Side-chain replacements in a minibinder against a bacterial CinA C-terminal domain

The starting design is a helical minibinder of 85 residues. It meets its target, a bacterial CinA C-terminal domain-containing protein, through its second, third and fourth helices and neighbouring loops.

Starting design: SKLDEFVEKVLEDYKKEPGARKLDAVDVAMLRVFIAQLEKAGFNIEGVSKEKRVKLGKALVELYFGVPADSDAFQDEIEKLAAAQ

Target: MTFLSNEQKSLAEEIAATLVERGETVAVAESTTGGLLSAALLWVPGASRYYAGGGVVYTLKSRTVLGGVSAEQYANYRGTTPEMLATLAESMRAQLNVTWCVAESGLAGPTGGRSAPAGRTTVSVAGPAAKSEVFETGSDDREANMIAFTTYGLTMLRDAIKGAPAS

The two are predicted to dock like this:
Amino acid sequence: MTFLSNEQKSLAEEIAATLVERGETVAVAESTTGGLLSAALLWVPGASRYYAGGGVVYTLKSRTVLGGVSAEQYANYRGTTPEMLATLAESMRAQLNVTWCVAESGLAGPTGGRSAPAGRTTVSVAGPAAKSEVFETGSDDREANMIAFTTYGLTMLRDAIKGAPAS
Amino acid sequence: SKLDEFVEKVLEDYKKEPGARKLDAVDVAMLRVFIAQLEKAGFNIEGVSKEKRVKLGKALVELYFGVPADSDAFQDEIEKLAAAQ
């Protein structure tokens, strides 16, 4: 029995190999993926060489206590935006003093939000080649969405690392 | 400020209620932000009775602990509470 898809395993292996080759490190600040981003990165043997840490920051309190986003930074936010996720990714990257951080937050469903449907997530990669994107599956299947969000987060992290010159 | 005084009254009244959650400094800071958002949404913090402060505190604490960080349901509830005044 496996908790990761072959695609997620392949992405994690690519990420791990590149980070090890470059002597670079990564952190994770995940919400809706529930720990699957970290689990994929940790699944590759020798992960302590590149994985510095992470947290599941699903609630407002945990985003502050674990993610380092202050309460005041929520004063004008209305839901998860690329800017909010970039702030979270950079906060975790700085806290752990790492090269890269991937942050994720979305709505797995079945219930959506006022301004976003179920199946929508935002992913932000902080580091030398920072990027934030919104991704939508078009589904309200909670488990399927958690899996798809994890694959998308790993894809964005892989692409950002490979698109950047070695630090 | 009047907002800080109101926040303190709401929290003082809340913590005396049966079943009140213990609130640490992080919780208080977030609840202050929520009450500031209420005021921005049109909630009048002046002349609010103790009974209404208790109801408000319970509603905000329940919302704070009950909603995922990426949910916009929180903003909807803030607007509802402000309009219901």

Binder D24 and D27 form salt bridges with target K61, while binder V26, M30, V33, F34 and Y64 cover a patch formed by target L60, K61, T64, V65, A71 and Y74. The binder's loop from P68 to D72 runs past target Y58, G106 and S115, and binder D76 and E79 pair with target R114.

All structures and changes in binding described here are computed, with none measured in the laboratory. Each step modifies, and is compared with, the template: the best design up to that point.

In step 1, D27Y is predicted to weaken binding. The aspartate in the binder's second helix lies against target K61 and pairs with its charge, whereas tyrosine makes no lasting contact. Binder Q37 also loses its hydrogen bond to the backbone of target Y74. Losing the salt bridge is a likely cause, and the template stays unchanged.

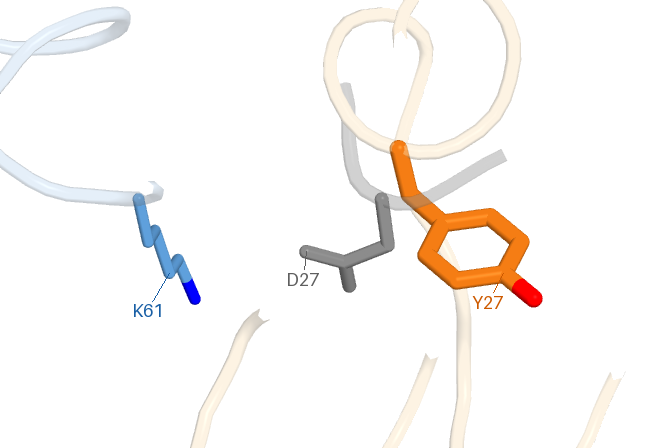
D27Y beside target K61, with the old side chain in gray, the new one in orange and target residues in blue. The close-ups each come from a single predicted structure, whose polar contacts are dashed; the text follows the consensus of the predictions, so the two can differ.

Step 2 combines V33R and Q75K, and predicted affinity decreases sharply. Binder V33 rests on target A71, and binder Q75, in the fourth helix, only grazes target Y77 and R78. The variant cannot be placed reliably on the target, so its contacts offer no explanation, and the pair is dropped.

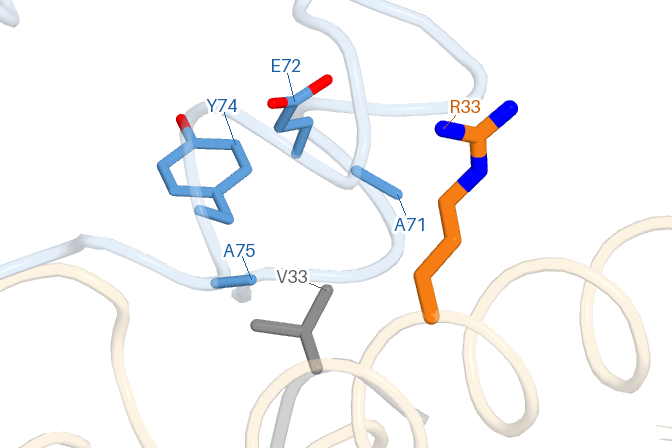
V33R with target A71, E72, Y74 and A75.

In step 3, D27L with D70G is predicted to be severely damaging. Leucine loses touch with target K61, and the salt bridge from binder D24 goes too. In the loop, glycine trades the aspartate's contacts with target S105 and G106 for a backbone hydrogen bond to target T80. Uncoupling K61 may explain the result, though the replacements are not separated here. Neither is kept.

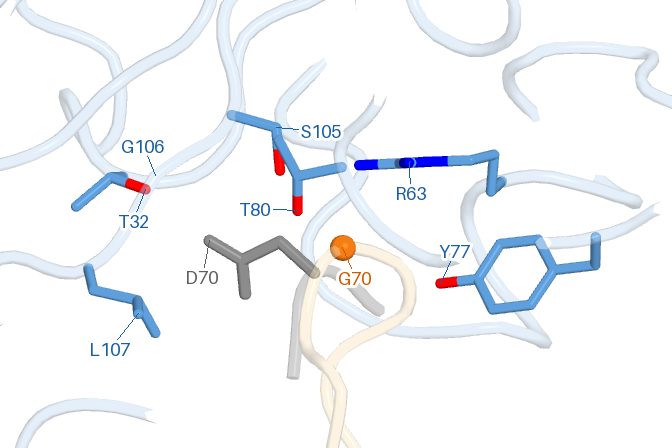
D70G among target T32, R63, Y77, T80, S105, G106 and L107.

Step 4, K40I with Y64M, leaves predicted affinity about level. Binder K40 only brushes target N76, while binder Y64, in the third helix, leans on target L60 and K61. Neither new side chain holds a contact, and binder M30 shifts from target A71 and Y74 toward K61. The tyrosine ring appears dispensable in this combination, but the template stands.

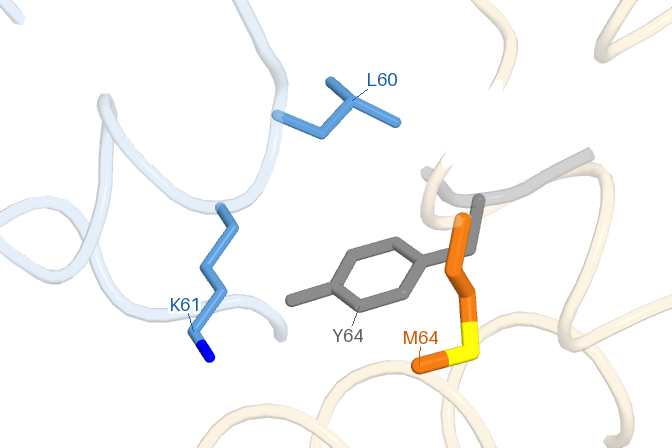
Y64M next to target L60 and K61.

The design from step 5, carrying D24V and E79Y, is expected to be a weaker binder. Each replacement removes a salt bridge, to target K61 and R114 respectively, and neither new residue finds a partner. Lost charge pairing is the probable cost, and both are set aside.

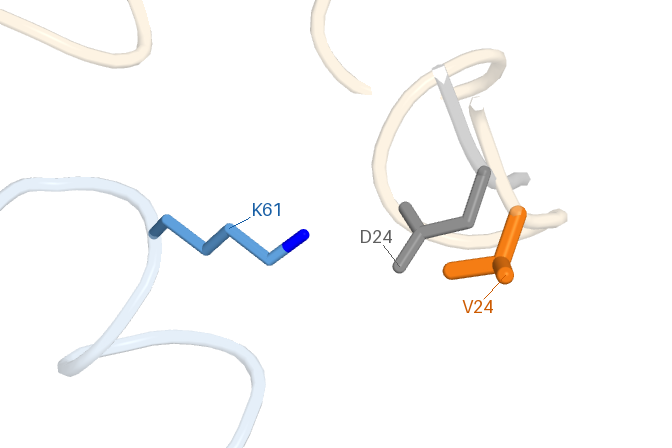
D24V near target K61.

Y64R, in step 6, is computed to be unfavorable and is discarded. Arginine hardly reaches target L60 and gives up the tyrosine's contact with target K61. Since methionine was tolerated in step 4, the trouble may be a positive charge near that lysine more than the missing ring.

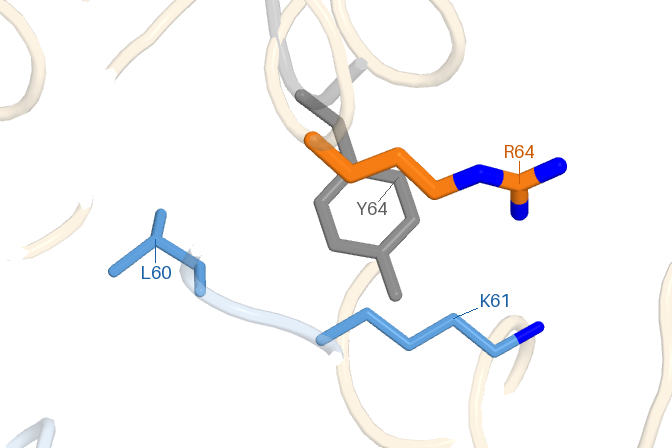
Y64R alongside target L60 and K61.

In step 7, D27E with G57M is predicted to weaken binding. Glutamate preserves both the packing and the salt bridge with target K61, and binder position 57, in the third helix, stays clear of the target. Binder M30 takes over from V26 against target T64. These contacts do not explain the decline; either replacement could be responsible, and neither is retained.

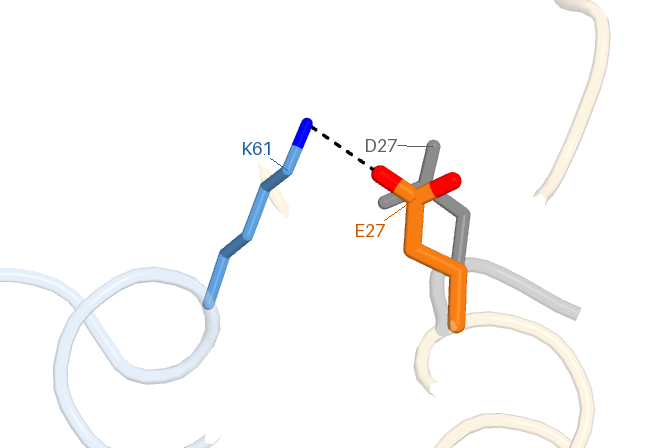
D27E with target K61.

Step 8 introduces P68G and D76L, which are predicted to be tolerated. Glycine keeps only a trace of the proline's contact with target Y58. Leucine still lies along target R114 but cannot pair with its charge. Binder E79 retains its own salt bridge there, which may soften the loss. Without a gain, the template remains.

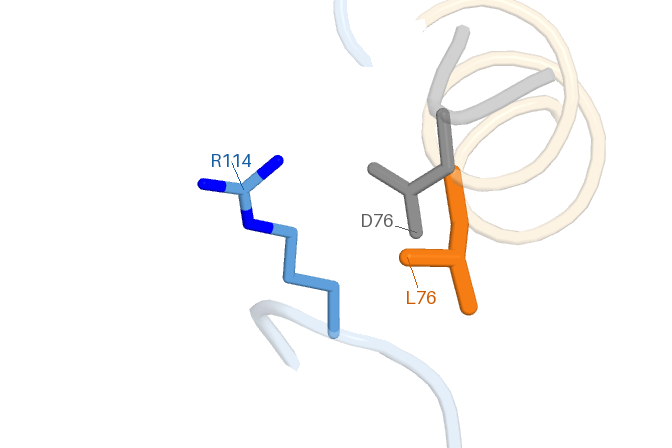
D76L beside target R114.

Predicted affinity is essentially unchanged by A29G and Q37Y in step 9. Binder position 29 skims target A71 either way. Tyrosine exchanges the glutamine's hydrogen bond to the backbone of target Y74 for one to target R78. Binder Q75 and D76 gain polar contacts with target Y77 and R78, while binder D72 lets go of target R114. Gains and losses seem to cancel, and the pair is not adopted.

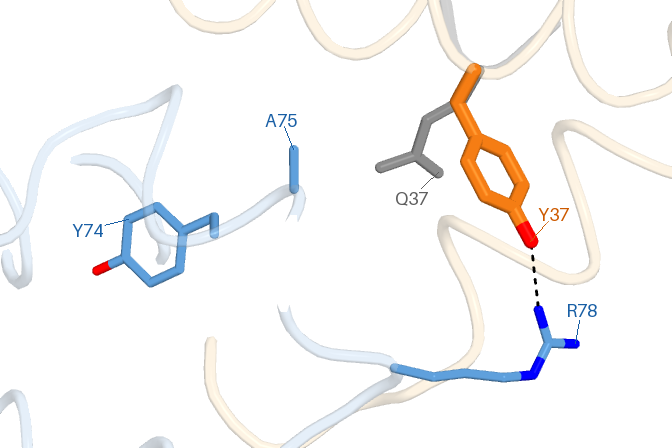
Q37Y with target Y74, A75 and R78.

Step 10 makes D24V alone, and it is predicted to be damaging. The loop's salt bridge to target K61 disappears, and new contacts from binder M30 and Y64 to target T64 apparently fail to compensate. This replacement could thus account for step 5 without E79Y. The aspartate stays.

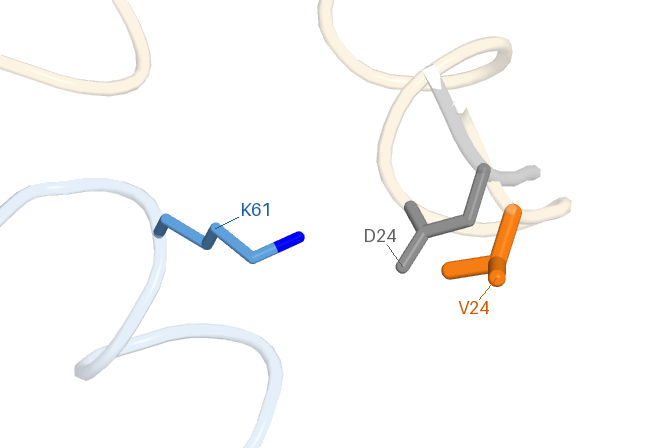
D24V and target K61.

In step 11, D27F is predicted to weaken binding greatly and is rejected. Like tyrosine, phenylalanine abandons target K61, and binder Q37 again loses its bond to target Y74. Every uncharged residue tried at position 27 fails to engage the lysine, suggesting that hydrophobic bulk cannot stand in for the carboxylate.

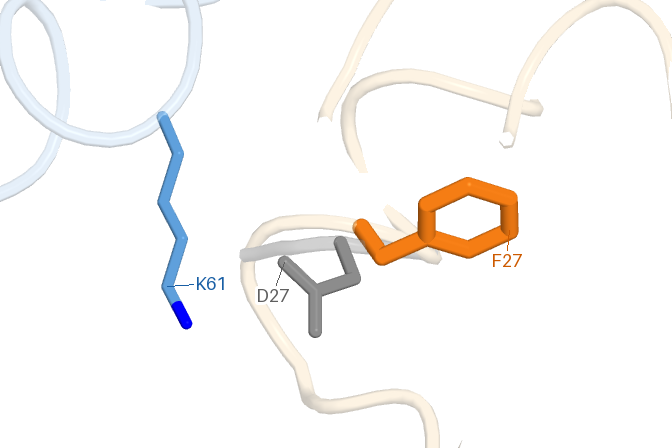
D27F near target K61.

Step 12, K9R with M30L, is predicted to strengthen binding. Binder position 9, in the first helix, makes no steady contact before or after. Methionine at position 30 touches target A71 and Y74, whereas leucine touches A71 and L60, which binder Y64 releases. The branched side chain may fit this hydrophobic patch better, although its effect is not isolated. Both replacements enter the template.

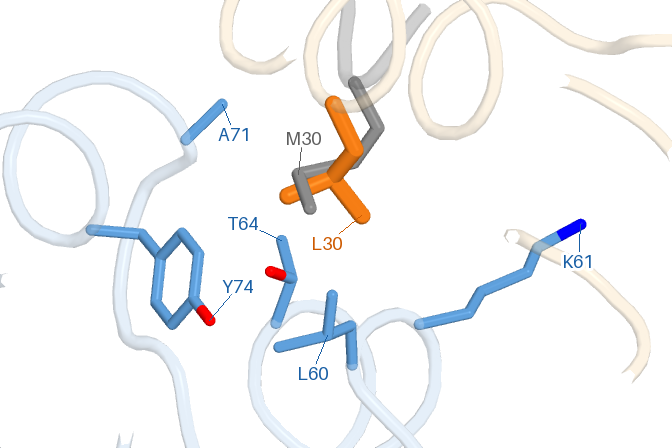
M30L among target L60, K61, T64, A71 and Y74.

D70S, in step 13, is computed to be roughly neutral and is not carried forward. In the current template, the aspartate hydrogen-bonds to target T80, S105 and G106 and also touches L107. Serine keeps only the G106 contacts, while binder E79 gains a salt bridge to target R78. The aspartate's network may contribute little overall, perhaps because enclosing a charge costs it contact with water.

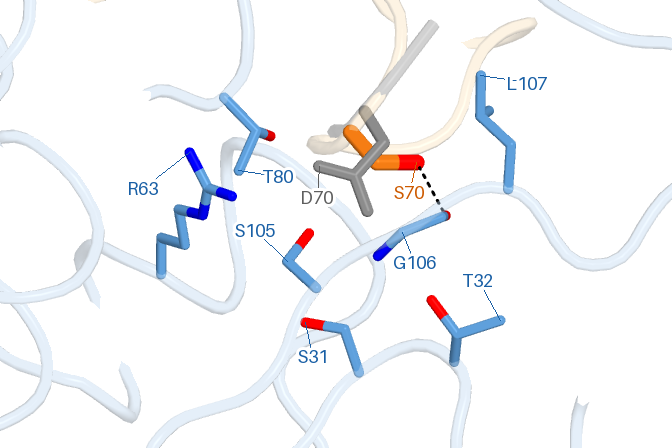
D70S with target S31, T32, R63, T80, S105, G106 and L107.

With V33A and D72K, the step 14 design is expected to be a much weaker binder. Alanine still meets target Y74 but no longer reaches A71. Binder D72 nestles against target G113 and R114 and hydrogen-bonds to R114 and S115; lysine merely grazes target T80 and S115. It cannot accept hydrogen bonds from backbone amides, a plausible cause, though the smaller alanine may share the blame. The template is retained.

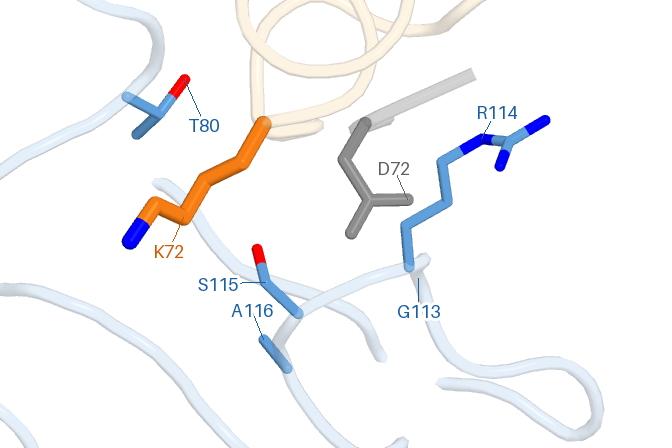
D72K with target T80, G113, R114, S115 and A116.

In step 15, predicted affinity decreases with V26I and E79R. Isoleucine keeps the valine's contacts with target T64 and V65 and extends to K61. Arginine, however, puts a positive charge near target R114 in place of a salt bridge. Repulsion is the likelier explanation, and both replacements are left behind.

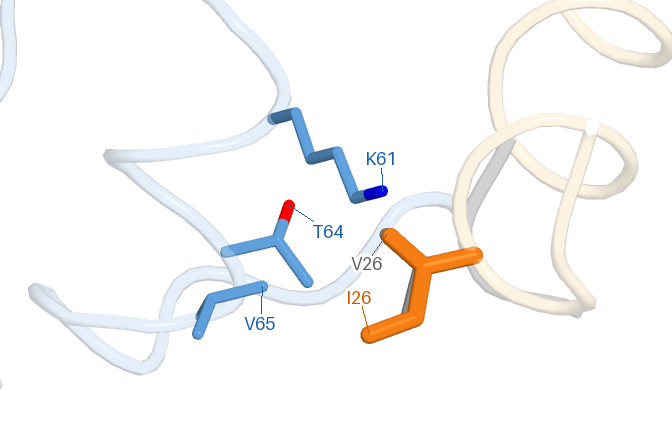
V26I against target K61, T64 and V65.

Step 16 pairs Q37R with D70G and is predicted to be advantageous. Binder Q37 by now scarcely touches target Y77, whereas the longer arginine, a versatile hydrogen-bond donor, reaches the backbone of target Y74, A75 and Y77. Glycine gives up the aspartate's network for a backbone bond to target Y77, and binder Y64 and V67 settle against target L60. Credit cannot be divided, but D70G's presence here suggests that D27L was the main liability in step 3. This design becomes the template.

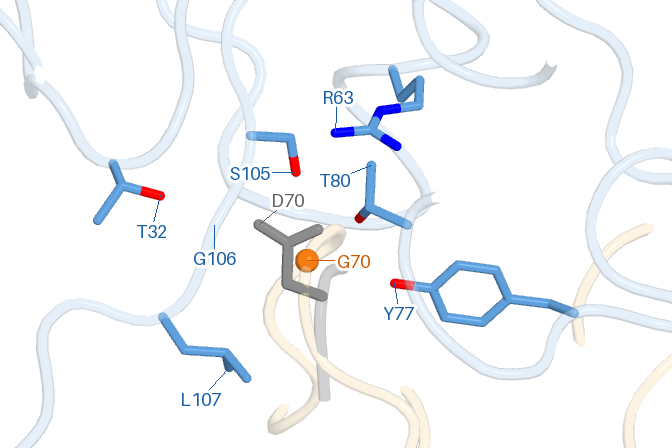
D70G with target T32, R63, Y77, T80, S105, G106 and L107.

In step 17, F65S is predicted to strengthen binding and joins the template. The phenylalanine in the binder's third helix has no stable target contact, but serine sits against target K61. Binder Y64 gains a backbone-to-backbone hydrogen bond with target L60, and binder L30 and R37 meet target Y74 and A75 respectively, although some packing around L60 is lost. Removing the ring may let the backbones approach more closely.

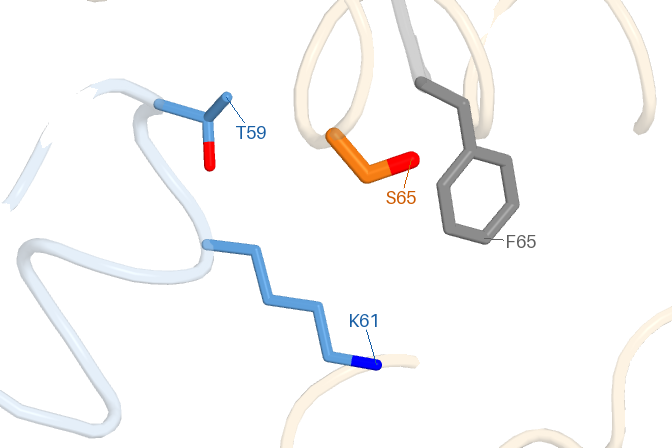
F65S beside target T59 and K61.

Step 18, L30M with F74P, is computed to be strongly unfavorable. Methionine keeps target A71 and Y74 but loses the leucine's contact with K61, as does binder S65. Binder F74 lies against target L60 and Y77, whereas proline barely reaches L60 and may distort the fourth helix. Either replacement could contribute, and neither is kept.

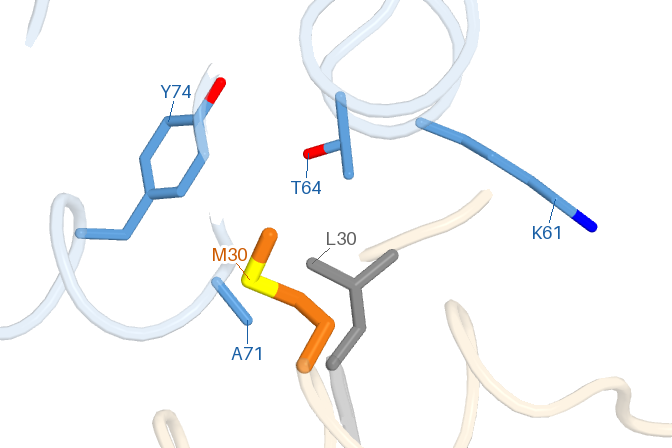
L30M with target K61, T64, A71 and Y74.

The best design overall is that of step 17, which carries K9R, M30L, Q37R, F65S and D70G. It is expected to be a far stronger binder than the start, and its interface is modelled with confidence.

Final design: SKLDEFVERVLEDYKKEPGARKLDAVDVALLRVFIARLEKAGFNIEGVSKEKRVKLGKALVELYSGVPAGSDAFQDEIEKLAAAQ

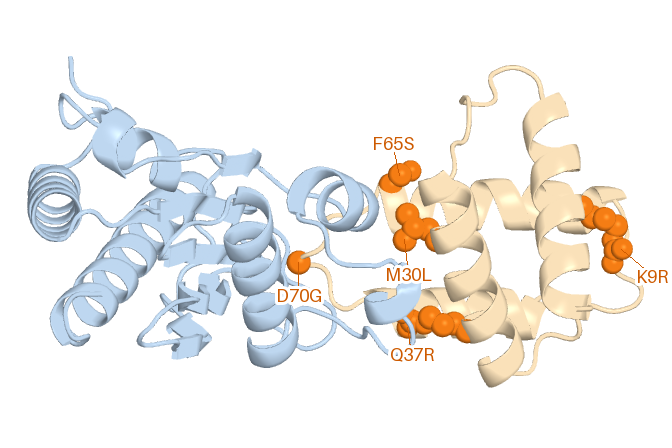
The final complex, with the target in pale blue, the binder in pale orange and side chains that differ from the start as orange spheres.

The predictions favor a binder that offers negative charge to target K61, above all through D27. Aspartate is also preferred to valine at binder position 24, although its salt bridge is absent from the final model. Hydrophobic binder residues V26, L30, V33, F34 and F74 cover the surface around target L60, V65, A71 and Y74. A small serine at binder position 65 is favored, with the backbones of binder Y64 and A69 bonding to the target's stretch from Y58 to K61. Binder R37 donates hydrogen bonds to the backbone of target Y74 and Y77, while binder D72 engages the target loop from R114 to A116. Binder position 70 accepts glycine or serine, and positions 68 and 76 appear forgiving.

The predictions disfavor aromatic or aliphatic residues at binder position 27 and arginine at position 64. On the evidence of paired replacements only, they also argue against positive charge at binder positions 72 and 79 near target R114, replacing binder V33 with arginine or alanine, and proline at binder position 74.